# Replacements in a minibinder against a Morganellaceae bacteriophage protein

The target is a bacteriophage protein from Morganellaceae, possibly a single domain of it.

Target sequence: MLVEITLSPIPNQTTSFTIGTDLIDLTLESRLGNIFATVQKNGEYLVCNRICRNLSYICRWLVFVDIEGNTDPQYTGLGSRYKLVWNDEI

Starting binder sequence: QLTPEEVAKLLFFLSIPPDSPAAKYKDELFDEFMKKMDENGVDLNAAESKSPETRKRYYEQHKEVLLEFAKEKGIEVDVSLFNQ

Folding the sequences together gives this model.
Amino acid sequence: MLVEITLSPIPNQTTSFTIGTDLIDLTLESRLGNIFATVQKNGEYLVCNRICRNLSYICRWLVFVDIEGNTDPQYTGLGSRYKLVWNDEI
Amino acid sequence: QLTPEEVAKLLFFLSIPPDSPAAKYKDELFDEFMKKMDENGVDLNAAESKSPETRKRYYEQHKEVLLEFAKEKGIEVDVSLFNQ
Repeated sequence: MLVEITLSPIPNQTTSFTIGTDLIDLTLESRLGNIFATVQKNGEYLVCNRICRNLSYICRWLVFVDIEGNTDPQYTGLGSRYKLVWNDEI
Repeated sequence: QLTPEEVAKLLFFLSIPPDSPAAKYKDELFDEFMKKMDENGVDLNAAESKSPETRKRYYEQHKEVLLEFAKEKGIEVDVSLFNQ
């Protein structure tokens, strides 16, 4: 099932959400025009400071999609142009 | 909250390899793909159904139309997100 992760258009944010029984902690940091993601699942780090690219999975389930073009995510477009989606197996 | 059209769009975009020539035209291709979805009678609202079986049928229909569309357009698509 495809689920959108709600984000704010700000340079740095940390958010938590639950998928099934798993607690996911997501930190997004903007640096030099790029967004870097750190993801924890139940307290275990899956990725640290992973650069976010359009249509390239950050980890197994998370991917940014530019719905208006073919650019990598910028913080000013988070939650609108740049949607972060959790792609649970369909 | 994703609308039914947004779900269809995200599924379509995720199916276009990012380094494919088709990626340059994904908005135009999506518009044509949606016409084909409509022609096949696919109910977009099924993506938001509370019924897991109804959502699964929608994803199967989306995949089937996408593969036919890709064949007709001569474009490469990645349907791995529709596995199982």

Every structure and binding outcome here comes from computation, not from experiment.

## D27I

The starting design is the first reference. Its D27, in helix 2, only grazes target I67 and E68. What happens when isoleucine takes its place?

Prediction: Predicted affinity increases greatly, and this mutant becomes the reference. I27 rests against target E68. The replacement probably helps by removing a negative charge beside that glutamate and offering a nonpolar surface instead.

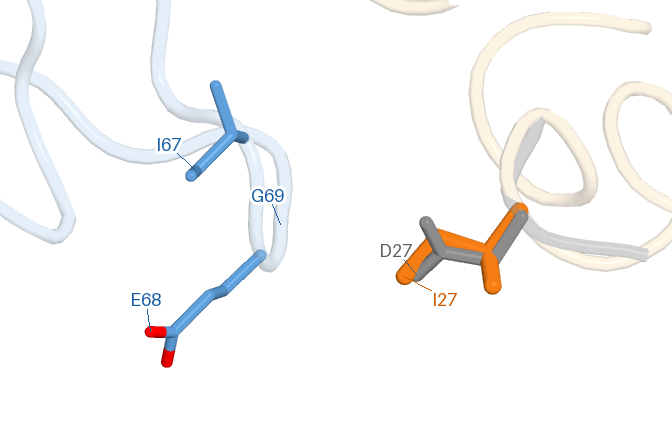
D27I beside target I67, E68 and G69, with the old side chain gray, the new one orange and target residues blue. Each close-up shows one of several predicted models, with close polar atoms joined by dashes; the text counts only contacts that most of the models share.

## Q84N

Q84, in the loop that ends the binder, has no lasting contact with the target. Does shortening it to asparagine matter?

Prediction: The mutant is a far poorer predicted binder, with no reliable placement on the target. The contacts do not explain this sensitivity.

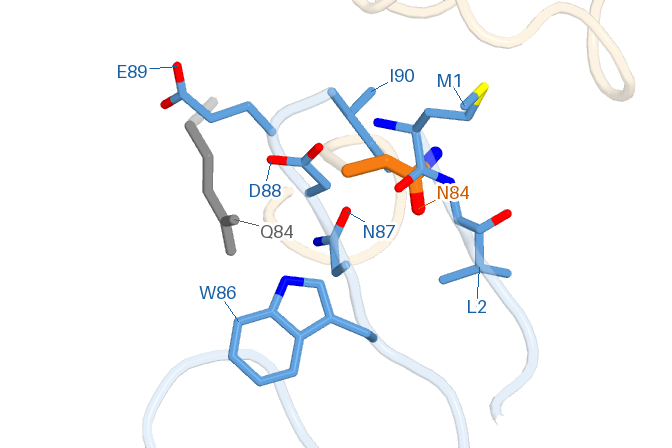
Q84N overlaid on the reference pose, near target M1, L2 and W86 through I90.

## Q84Y

Tyrosine puts an aromatic ring in place of the same unengaged binder Q84. How does a larger side chain fare?

Prediction: Predicted affinity decreases sharply, and no convincing complex forms. Both a smaller and a larger residue do worse than glutamine, for no evident structural reason.

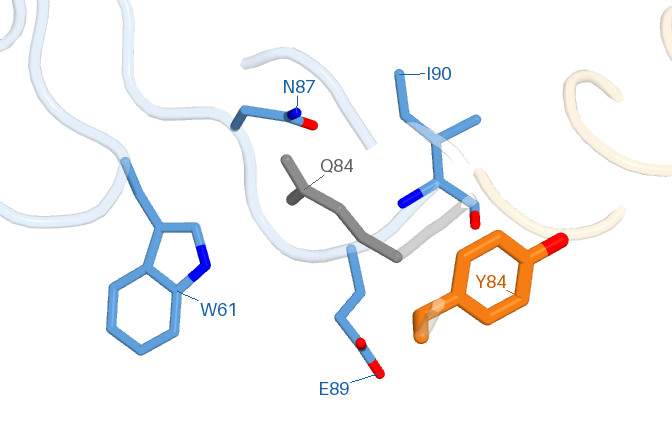
Q84Y overlaid on the reference pose, near target W61, N87, E89 and I90.

## K26A

Binder K26, in helix 2, hydrogen-bonds to target N70 and the backbone of D66 and G69, while lying against G69 and N70. What follows from trimming it to alanine?

Prediction: A large decrease in predicted affinity follows, and the binding arrangement becomes uncertain. Alanine has neither lysine's reach nor its amino group, so it probably cannot hold this target loop.

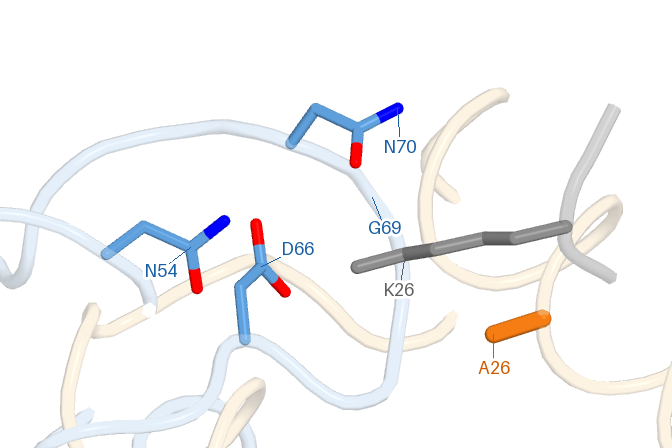
K26A overlaid on the reference pose, with target N54, D66, G69 and N70.

## K9V

In binder helix 1, K9 leans on target I67 and hydrogen-bonds to its backbone. How does a short, nonpolar valine compare?

Prediction: Valine makes a much poorer predicted binder that cannot be placed with confidence. Its shorter reach toward target I67 may contribute, as may its lower preference for helices.

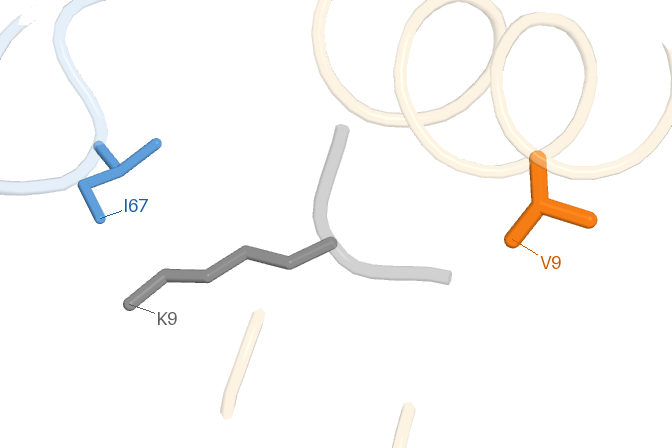
K9V overlaid on the reference pose, next to target I67.

## E6Q

Binder E6, also in helix 1, brushes target K83. What does glutamine, similar in shape but uncharged, do here?

Prediction: Predicted affinity decreases steeply, leaving no dependable model of the complex. So faint an original contact does not account for so large an effect.

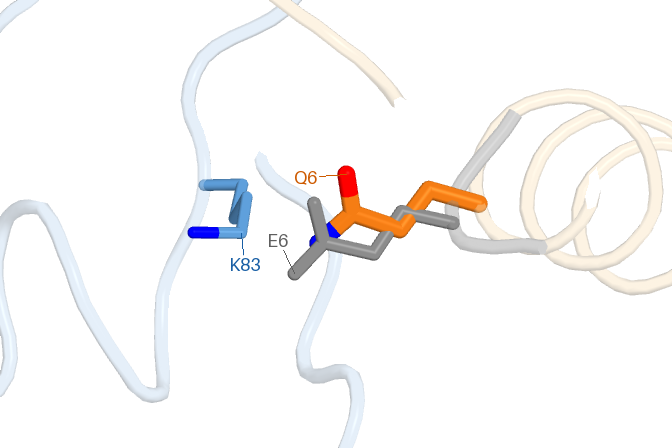
E6Q beside target K83.

## A23H

A23, in binder helix 2, makes a backbone hydrogen bond to target N70. What is the effect of exchanging it for histidine?

Prediction: This mutant is a better predicted binder and becomes the reference, carrying D27I and A23H. H23 keeps the bond to N70 and also reaches target L55, which may explain the gain. Meanwhile, binder K26 stops packing against target N70, and binder I27 against target E68.

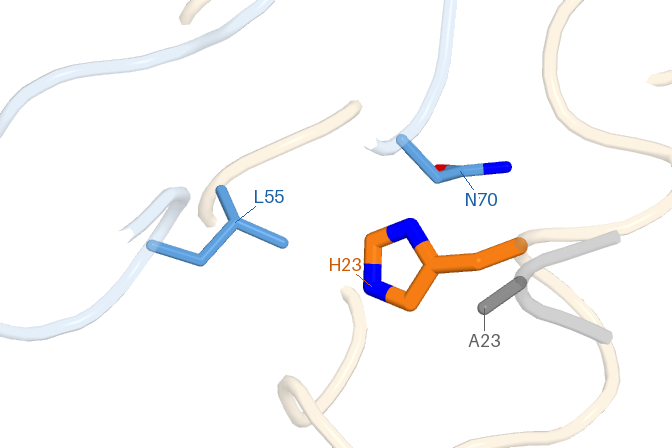
A23H with target L55 and N70.

## K26M

In the new reference, binder K26 still lies against target G69 and hydrogen-bonds to N70 and the backbone of D66 and G69. Methionine is nearly as long but neutral. How does it perform?

Prediction: Modelled affinity decreases greatly, and the binder finds no clear position. Length alone seems insufficient, which points to lysine's charged, hydrogen-bonding tip.

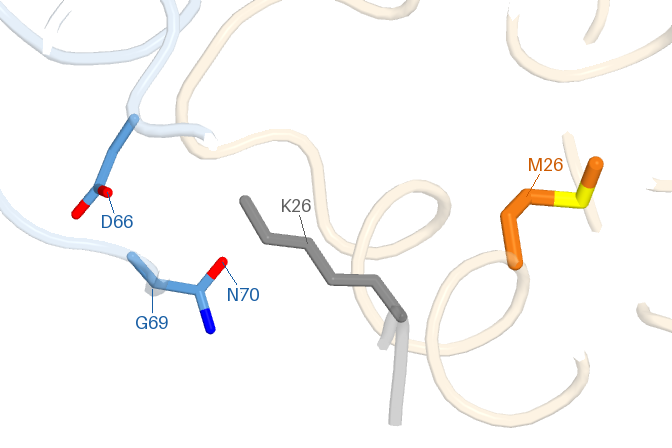
K26M overlaid on the reference pose, with target D66, G69 and N70.

## K26Y

Tyrosine offers a ring and a hydroxyl where binder K26 bonds to target D66, G69 and N70. What does that exchange bring?

Prediction: The result is a far poorer predicted binder without a trustworthy pose. Together, alanine, methionine and tyrosine suggest that this loop favors a flexible, positive side chain able to donate hydrogen bonds in several directions.

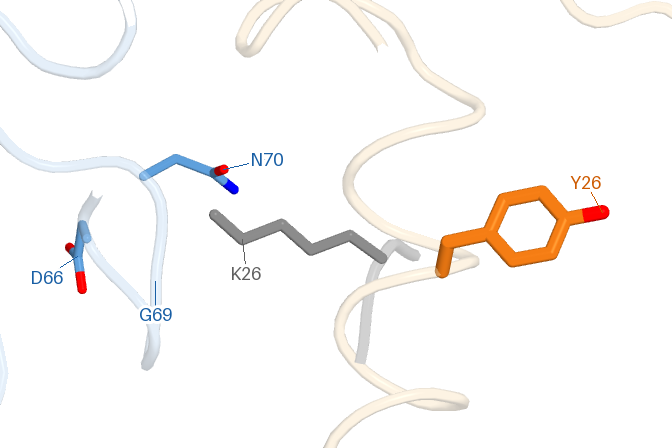
K26Y overlaid on the reference pose, near target D66, G69 and N70.

## L10E

Binder L10, in helix 1, sits against target L2, V65 and K83. What happens with a negatively charged glutamate among these neighbors?

Prediction: Computed affinity decreases heavily, and no well-defined complex emerges. Burying a charge against target L2 and V65 probably costs more than any attraction to K83 returns.

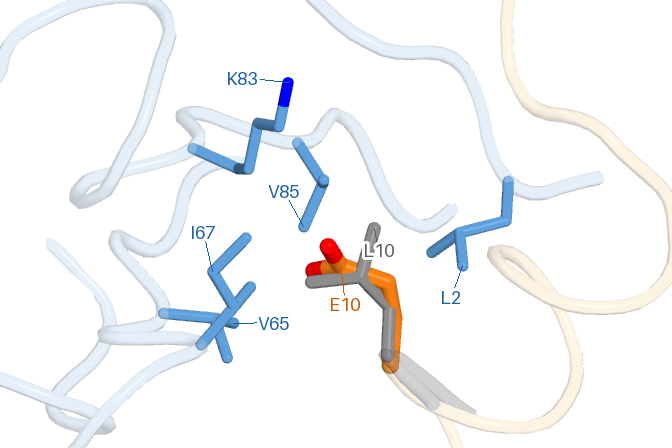
L10E among target L2, V65, I67, K83 and V85.

## E6Q with H23 present

In the current reference, binder E6 forms a salt bridge with target K83. How does glutamine fare in this setting?

Prediction: It again gives a much poorer predicted binder of uncertain placement. Losing the salt bridge is a tempting explanation, but glutamine also does badly in the earlier background, where E6 hardly meets K83, so the bridge is unlikely to be the whole reason.

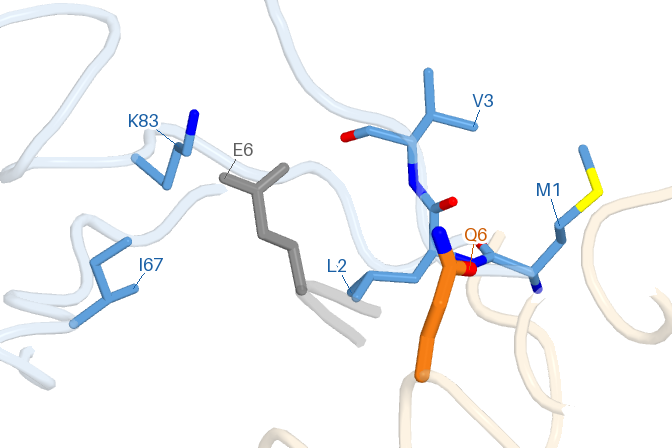
E6Q overlaid on the reference pose, with target M1, L2, V3, I67 and K83.

## Q84F

Binder Q84 now makes glancing contact with target I90. What comes of putting phenylalanine near that nonpolar side chain?

Prediction: Predicted affinity decreases by a wide margin, with no credible bound arrangement. Glutamine outperforms asparagine, tyrosine and phenylalanine, although its contacts do not reveal why.

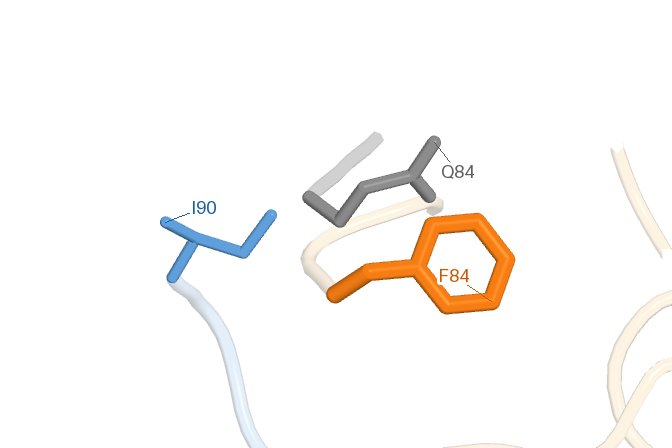
Q84F overlaid on the reference pose, beside target I90.

## F13V

F13, in binder helix 1, covers target V65 and I67. Valine is also nonpolar, but smaller. How does the mutant compare?

Prediction: It is a far poorer predicted binder. V13 keeps target V65 but no longer reaches I67. Binder H23 and K26 lose their hydrogen bonds to target N70, although binder K9 gains one to the I67 backbone. The ring probably fills this patch and helps seat helix 2 as well.

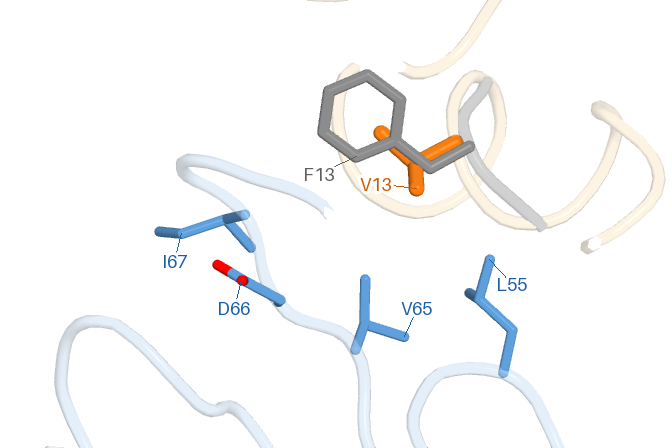
F13V with target L55, V65, D66 and I67.

## K9L and L14K

In binder helix 1, K9 now only skims target I67, while L14 presses on the strand residues V63 and V65 of the target. What if the lysine and leucine trade places?

Prediction: Expected affinity decreases sharply, and the pose is unresolved. A charge at position 14, facing valines, is a plausible cause, but the effects of the two replacements cannot be separated.

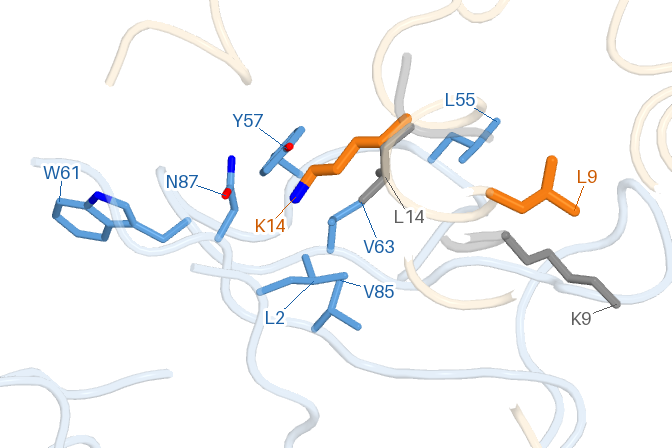
The K9L and L14K mutant overlaid on the reference pose, with target residues including L55, Y57, V63 and V85.

## L10I and L81R

Binder L10 contacts target L2, V65 and K83, and L81, in the binder's terminal loop, lightly touches target N87. What do isoleucine at 10 and arginine at 81 do together?

Prediction: Predicted affinity increases, and both replacements join D27I and A23H in the reference. I10 keeps target L2 and V65 and exchanges K83 for I67 and V85. R81 hydrogen-bonds to the backbone of target L55 and makes a backbone hydrogen bond to Y57.

Elsewhere, binder L2 and V7 gain contact with target L2, and binder K9 bonds to the I67 backbone. Binder P18 and H23 leave target L55, and H23 loses its bond to N70. The gain could reflect a better nonpolar fit, a better anchored loop, or both.

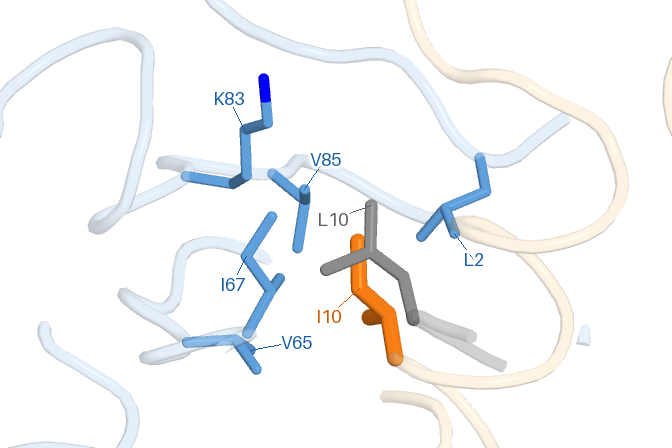
L10I among target L2, V65, I67, K83 and V85.

## L14A

Binder L14 now nestles against target L55, V63 and V65. Alanine is small and favors helices. What is its effect here?

Prediction: A much poorer predicted binder results. A14 retains only a faint contact with target L55. Binder Y59 loses its hydrogen bond to the backbone of target L2, and binder R81 and F82 lose theirs to target Y57. Removing leucine's bulk likely leaves a gap that unsettles the wider interface.

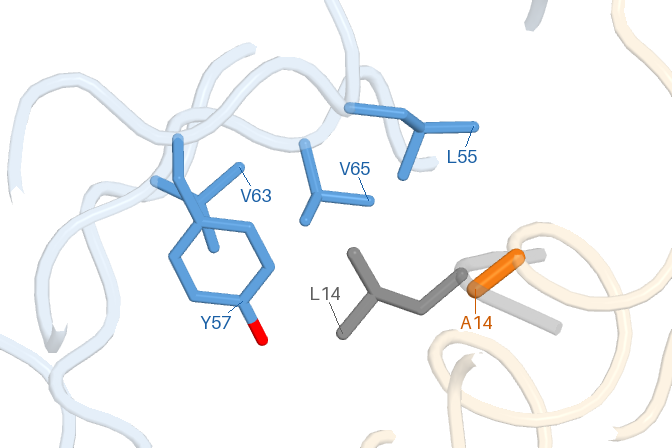
L14A facing target L55, Y57, V63 and V65.

## E6G and L11M

In helix 1 of the reference, E6 is only marginally in contact with target I67 and K83, while L11 rests on target I90. What happens with glycine at 6 and methionine at 11?

Prediction: Predicted affinity is about unchanged, so the reference stays. G6 has no persistent target contact, and M11 lies against target L2. Binder P18 and R81 gain packing against target L55 and Y57, respectively, and binder K26 bonds to the D66 backbone.

In return, the binder loses the K9 hydrogen bond to target I67, the L14 contact with target L55 and the R55 salt bridge to target E89. These shifts may cancel out, though neither replacement is tested alone.

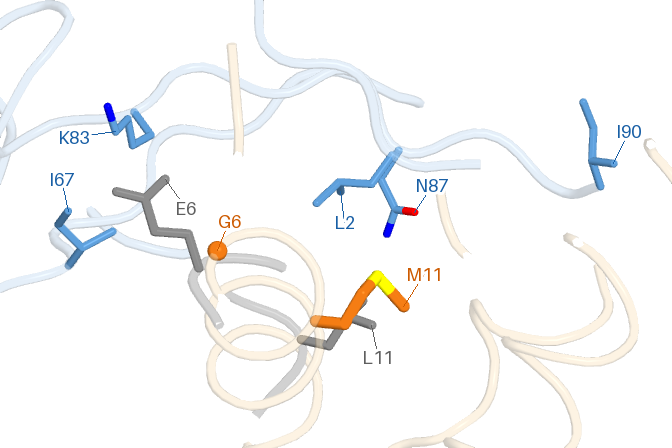
E6G and L11M with target L2, I67, K83, N87 and I90.

## The best design and what the target favors

The best design carries L10I, A23H, D27I and L81R. It is a far better predicted binder than the start, and its interface is modelled with confidence.

Final binder sequence: QLTPEEVAKILFFLSIPPDSPAHKYKIELFDEFMKKMDENGVDLNAAESKSPETRKRYYEQHKEVLLEFAKEKGIEVDVSRFNQ

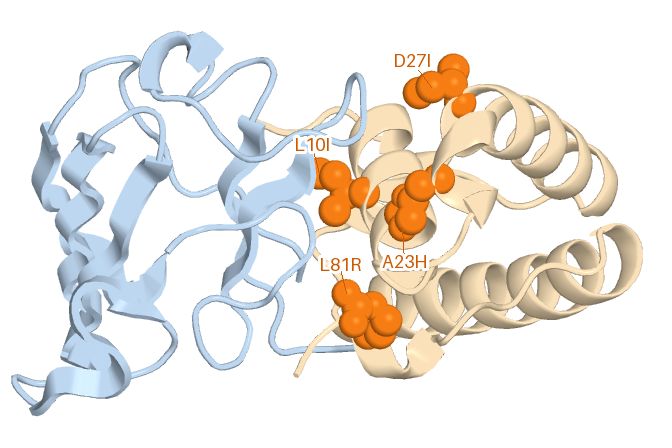
The whole final complex, with the target pale blue, the binder pale orange and the side chains changed by L10I, A23H, D27I and L81R as orange spheres.

The predictions favor substantial nonpolar side chains on binder helix 1, covering target L2, L55, V63, V65, I67 and V85: isoleucine or leucine at 10, phenylalanine at 13 and leucine at 14. They disfavor shrinking 13 or 14 and placing glutamate at 10. Beside this patch, lysine at 9 is preferred to valine.

Against the target loop around E68, G69 and N70, the predictions favor lysine at binder position 26, histidine over alanine at 23, and isoleucine over aspartate at 27. Elsewhere, binder R55 and Y59 meet the ends of the target chain, and the binder's terminal loop runs along target Y57. Arginine at 81 suits that loop, though its support comes only in combination with L10I.

Finally, the predictions favor keeping glutamine at binder position 84 and avoiding it at 6, even though the contacts explain neither preference well.